Mutating a minibinder against a Streptomyces response regulator

A lone histidine sits in the binding site of this Streptomyces response regulator transcription factor, beside a run of small helical residues and flanked by arginines. A 69-residue minibinder meets this surface with its first and third helices. All complexes described here are computer models, and the outcomes drawn from them are predicted rather than measured.

Target sequence: MTTLPPARYGTPLTGRELQILVRIAQGRTYAQIAADLGLSTASVCTHVRRLLAKLGARDRAHAVGIGMRTGLIGSHAVIRPGRRWLA

Starting binder: SDDEEERSRIIDEMAAEMEALVAAGAPLDRATLEAFRERQRERYGGNDELLDETIEELADVLRRERRNR

Every mutation is in the binder, and each trial is made on, and compared with, the running best.

1. What comes of p.Ala15Gly, at a first-helix alanine resting against target Ala42 and Ser43? It is expected to help and becomes the running best. Glycine only grazes target Ser40 and Ser43, but binder Ile11 gains a backbone hydrogen bond to Ser43 as binder Asp12 loses its bond there. Binder Glu5 and Ser8 reach target Thr14. Removing the methyl may let the helix settle closer.

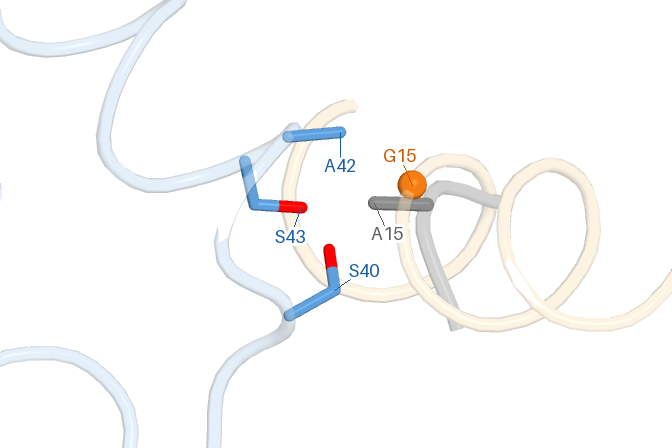
The p.Ala15Gly site, old side chain in gray and new residue in orange, with target Ser40, Ala42 and Ser43 in blue. These views use one predicted model apiece and draw its polar contacts as dashes; some don't hold up in repeat predictions, and the text doesn't count them.

2. How do p.Ile11Asp and p.Leu62Ile fare together? Binder Ile11 lies against target Ser43, Thr46 and His47, while third-helix Leu62 touches target Ala42. The pair is expected to hurt badly, and no reliable binding arrangement emerges. Burying a charge in place of a hydrophobic side chain could be costly, though neither mutation is tested alone.

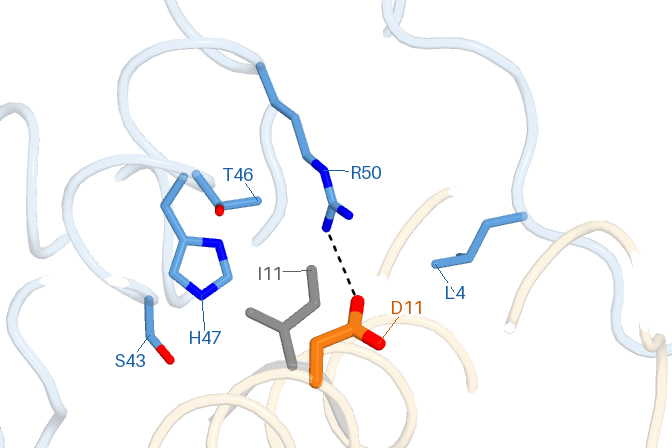
The p.Ile11Asp site with target Ser43, Thr46, His47 and Arg50.

3. Does p.Leu51Val matter, when this third-helix leucine has no lasting target contact? It is expected to hurt. Valine also stays off the target, while contacts with target Arg50 and Ala42 disappear elsewhere. Being shorter and less suited to helices, valine may support the binder's fold less well.

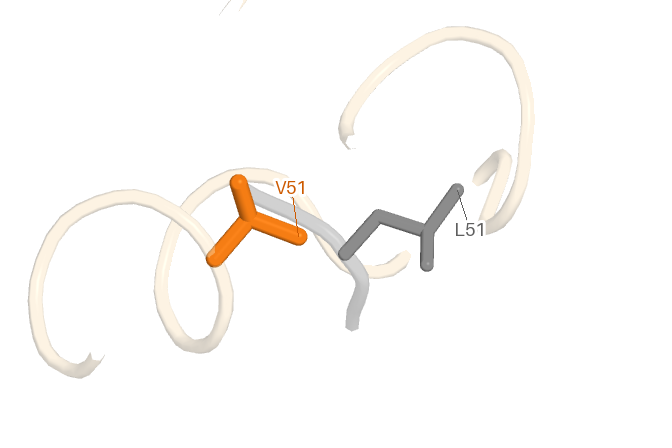
The p.Leu51Val site, with no target residue near enough to draw.

4. What follows p.Ser8Lys, where the first-helix serine touches target Thr14? This is expected to hurt severely, leaving the binder's placement uncertain. A long, positive side chain probably fits poorly so near target Arg16.

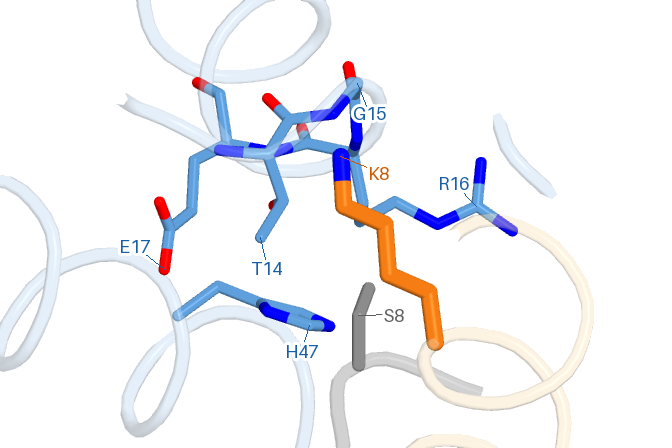
The p.Ser8Lys variant overlaid on the earlier pose, near target Thr14, Arg16 and His47.

5. What does p.Glu4Arg do? This first-helix glutamate touches target Thr11, lies near the like-charged Glu17, and forms salt bridges with target Arg50 and Lys54. Reversing its charge is expected to hurt. Both bridges vanish and arginine sits close to Lys54, so repulsion is a likely cause.

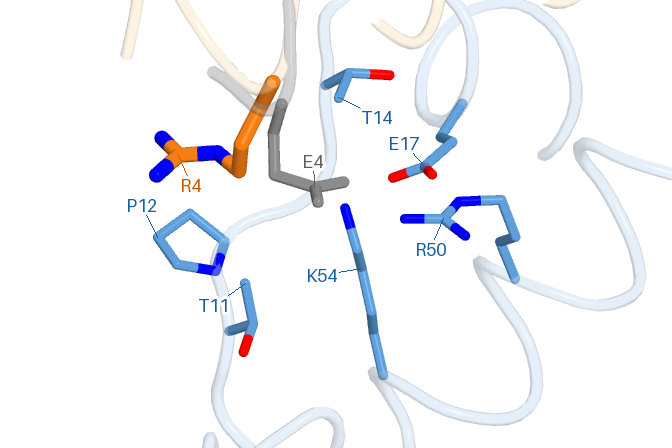
The p.Glu4Arg site with target Thr11, Glu17, Arg50 and Lys54.

6. What about p.Asp12Asn with p.Glu56Phe? First-helix Asp12 forms a salt bridge with target Arg16, hydrogen-bonds to target His47 and touches target Leu39; third-helix Glu56 has no regular partner. Together they are expected to hurt greatly, and the model finds no dependable pose. Losing the charge that pairs with Arg16 is a plausible cause, but the phenylalanine may contribute.

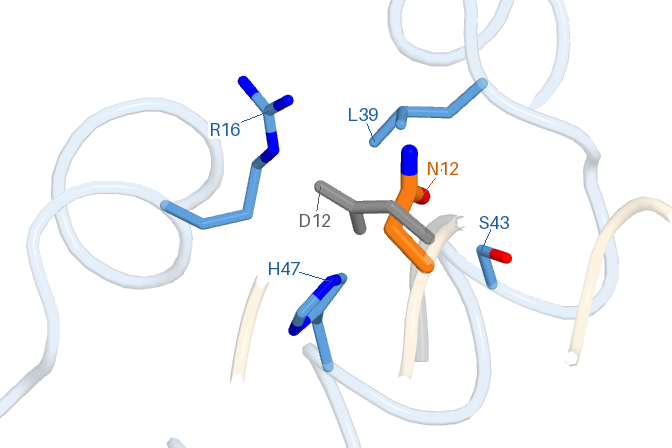
The p.Asp12Asn variant overlaid on the earlier pose, with target Arg16, Leu39 and His47.

7. How does p.Glu5Lys turn out, given that this first-helix glutamate touches target Thr14 and hydrogen-bonds to the backbone of target Gly15? It is expected to make little difference and is not kept. Lysine holds no persistent contact, suggesting that the glutamate's interactions add little.

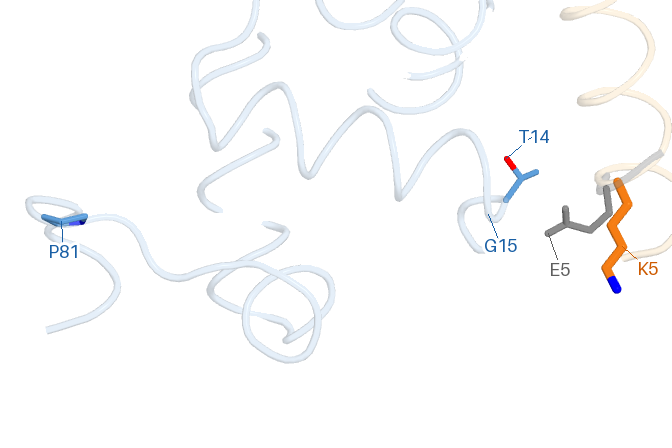
The p.Glu5Lys site with target Thr14, Gly15 and Pro81.

8. What happens with p.Ala16Asn and p.Glu56Thr? Binder Ala16 brushes target Ser40 and Ser43, while Glu56 has no steady partner. The pair is expected to be roughly neutral and is left behind. Asparagine hydrogen-bonds to the target backbone at Gly38 and Ser40, threonine stays unengaged, and binder Glu19 loses its bond to target Ala42. The new bonds may merely replace bonds to water.

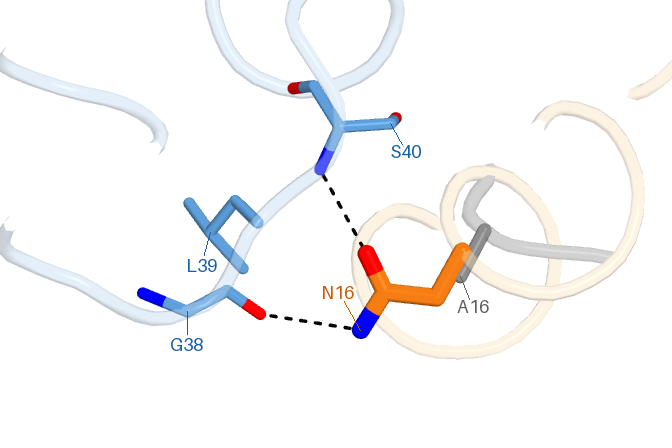
The p.Ala16Asn site with target Gly38, Leu39 and Ser40.

9. What if p.Ser8Glu replaces the serine beside target Thr14? The mutation is expected to hurt. Glutamate hydrogen-bonds to target Thr14 and the Arg16 backbone and lies against target Arg16 and His47, while binder Glu5 loses its contacts. These changes do not readily explain the result, although the long side chain may be awkward to accommodate.

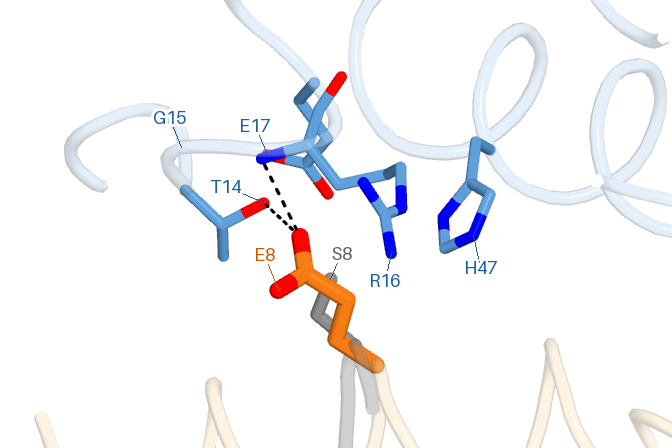
The p.Ser8Glu site with target Thr14, Arg16 and His47.

10. How does p.Asp12Tyr fare, replacing the aspartate that engages target Arg16, Leu39 and His47? It is expected to hurt a great deal, and no trustworthy pose remains. This single mutation points directly to position 12, where a bulky, neutral ring presumably cannot reproduce a compact acid's salt bridge and hydrogen bond.

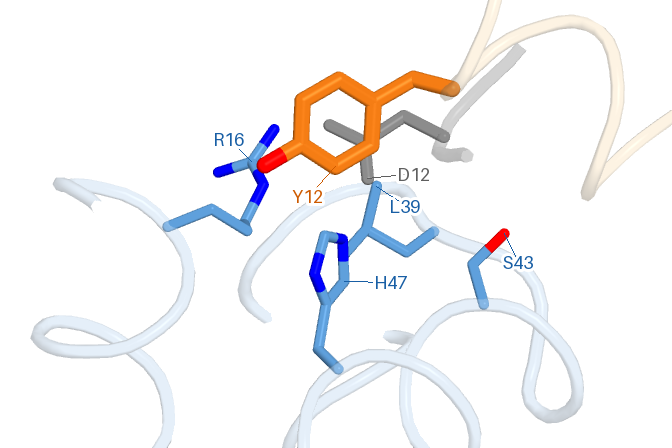
The p.Asp12Tyr variant overlaid on the earlier pose, with target Arg16, Leu39 and His47.

11. What results from p.Glu4Trp plus p.Glu57Ile? Binder Glu4 pairs with target Arg50 and Lys54, and third-helix Glu57 also pairs with Arg50. The combination is expected to hurt heavily, with no convincing placement of the binder. Swapping two acids for hydrophobic residues probably leaves this positive patch poorly matched, though their separate effects are unknown.

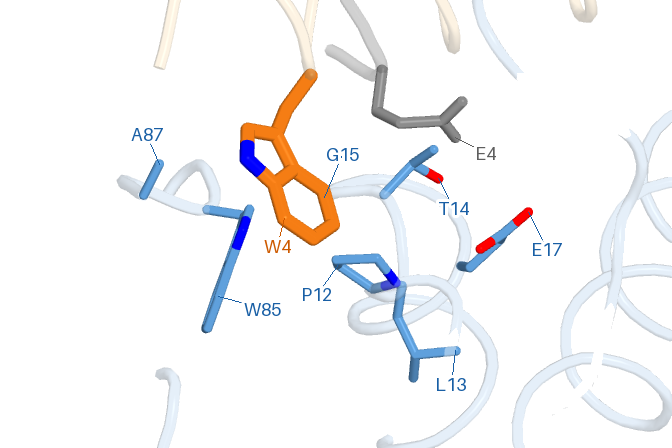
The p.Glu4Trp site with target Pro12, Thr14, Glu17 and Trp85.

12. And p.Arg7Pro with p.Glu57Asp? Binder Arg7 leans on target Arg50 despite their like charges, while Glu57 forms a salt bridge with it. These mutations are expected to hurt. The binder shifts: proline touches target Leu4, aspartate pairs with target Arg49 instead, and binder Glu4 loses its Arg50 bridge. Proline may distort the first helix, or the shorter acid may fall short of Arg50.

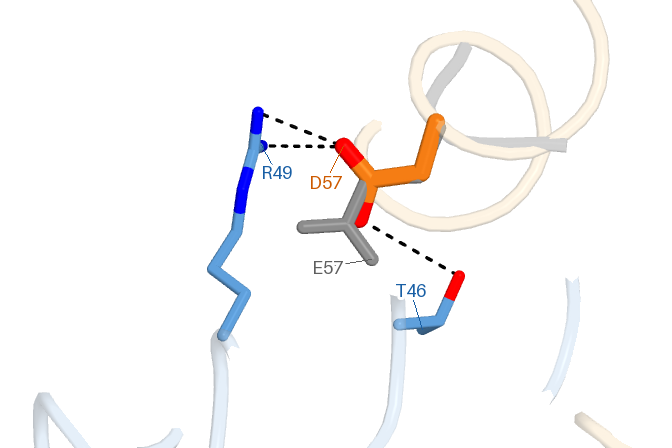
The p.Glu57Asp site with target Thr46 and Arg49, the old binder overlaid on the new pose.

13. What do p.Ile55Val and p.Val61Ile bring to the third helix? Ile55 has no consistent target contact, whereas Val61 nestles against target Ala42, Cys45 and Arg49. They are expected to hurt. The new Ile61 retains Ala42 and Cys45 but loses Arg49. It may be too large there, or Val55 may weaken the binder's internal packing.

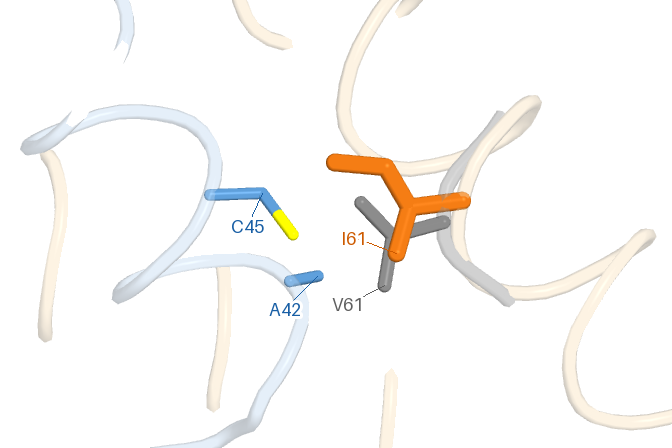
The p.Val61Ile site with target Ala42 and Cys45, the old binder overlaid on the new pose.

14. Does p.Glu56Asp, shortening an acid with no stable target partner, change the picture? It is expected to leave things about level, so the running best stands. Aspartate finds no partner either, which probably explains the tolerance, even though binder Glu19 loses its bond to target Ala42.

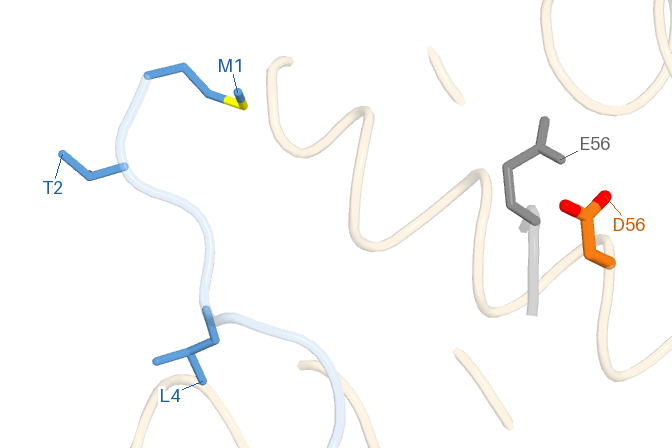
The p.Glu56Asp site with target Met1, Thr2 and Leu4.

15. What comes of p.Leu50Phe, at a third-helix leucine with no lasting target contact? It is expected to help greatly and joins the running best. Phenylalanine only skims target Arg50, while binder Arg7 and Glu19 each lose a contact. The contacts do not explain the gain; perhaps the ring improves packing within the binder.

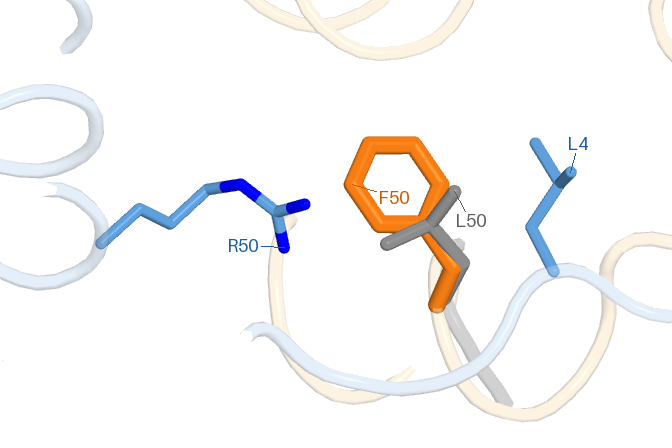
The p.Leu50Phe site with target Leu4 and Arg50, the old binder overlaid on the new pose.

16. How do p.Asn47Asp and p.Leu62Met perform? Binder Asn47 occupies a loop without a regular target partner, and Leu62 touches target Ala42. They are expected to have little effect and are not retained. Aspartate remains unengaged, methionine keeps the Ala42 contact, and binder Glu65 meets target Thr41. Methionine seems able to stand in for leucine.

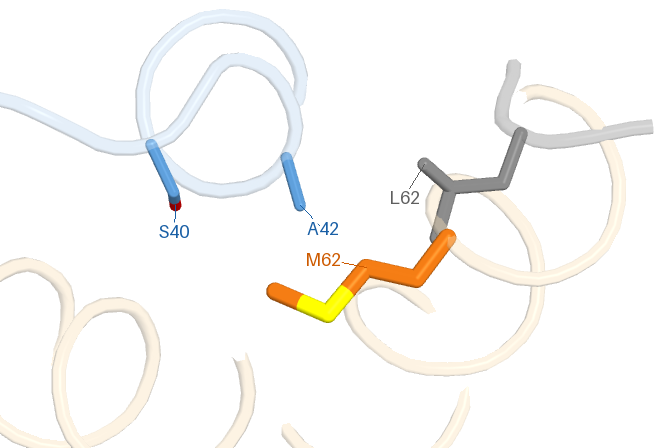
The p.Leu62Met site with target Ser40 and Ala42.

17. What about p.Ser8Asp with p.Glu65Met? Ser8 touches target Thr14, and third-helix Glu65 just reaches target Thr41. The pair is expected to help, and both are carried forward. Aspartate hydrogen-bonds to target Thr14 and the Arg16 backbone and touches target His47, while methionine rests on Thr41. The binder shifts, bringing its Ile11 against target Arg50 and breaking its Glu4 salt bridges. Aspartate may fit where glutamate was too long, but the methionine could equally supply the gain.

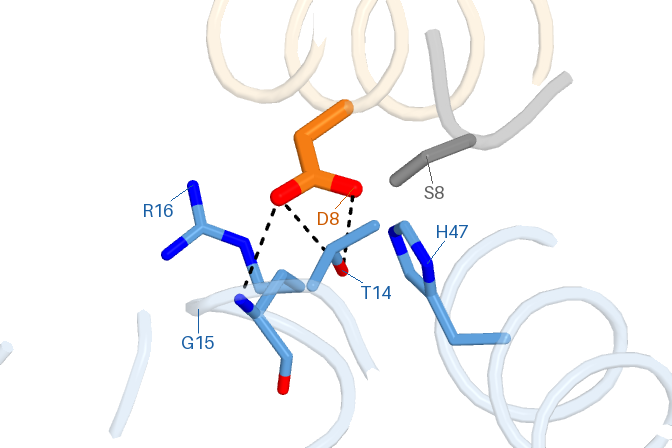
The p.Ser8Asp site with target Thr14, Gly15, Arg16 and His47.

18. What follows p.Ile11Leu and p.Ala16Ile? Ile11 contacts target Thr46, His47 and Arg50, with a backbone hydrogen bond to target Ser43; Ala16 grazes target Ser40 and Ser43. The pair is expected to change little and is not kept. Leucine trades Arg50 for packing against Ser43, and Ile16 makes only glancing contacts. Similar hydrophobic bulk at position 11 probably does a similar job.

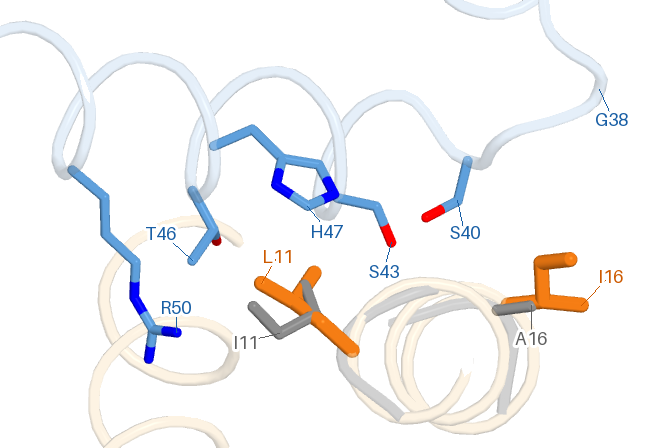
The p.Ile11Leu and p.Ala16Ile sites with target Ser40, Ser43, Thr46, His47 and Arg50.

The overall best design comes from trial 17 and carries p.Ser8Asp, p.Ala15Gly, p.Leu50Phe and p.Glu65Met. It is predicted to be far better than the start, with a confidently modeled interface.

Final binder: SDDEEERDRIIDEMGAEMEALVAAGAPLDRATLEAFRERQRERYGGNDEFLDETIEELADVLRRMRRNR

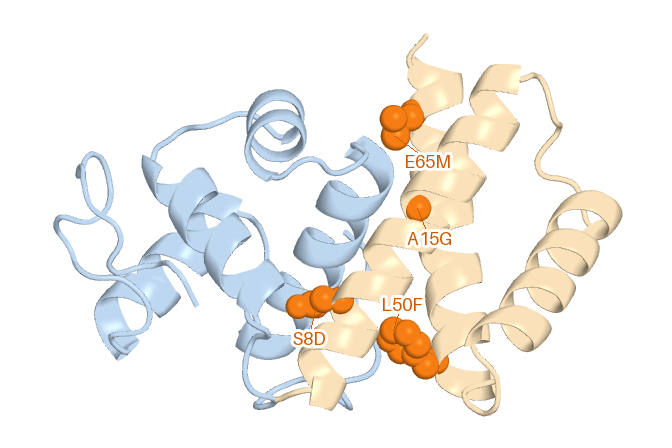
The final complex, target pale blue and binder pale orange, with side chains that differ from the start as orange spheres.

On the binder's first helix, the predictions favor Asp12 facing target Arg16 and His47, isoleucine or leucine at position 11 over target Thr46 and His47, and glycine at position 15 beside target Ser43. A short acid at position 8 suits target Thr14 and the Arg16 backbone, at least when binder Met65 accompanies it.

On the third helix, the favored design sets Glu53, Glu57 and Asp60 against target Arg8, Arg50 and Arg49, and clusters hydrophobic Leu58, Val61 and Leu62 around target Ala42. Binder Phe50 and Leu51 are also preferred, despite having little or no direct contact.

The predictions disfavor arginine at binder position 4, long charged side chains at 8, tyrosine at 12 and valine at 51. Paired mutations argue, less conclusively, against a charge at 11, asparagine at 12, proline at 7, a larger residue at 61, and shortening or removing the acid at 57.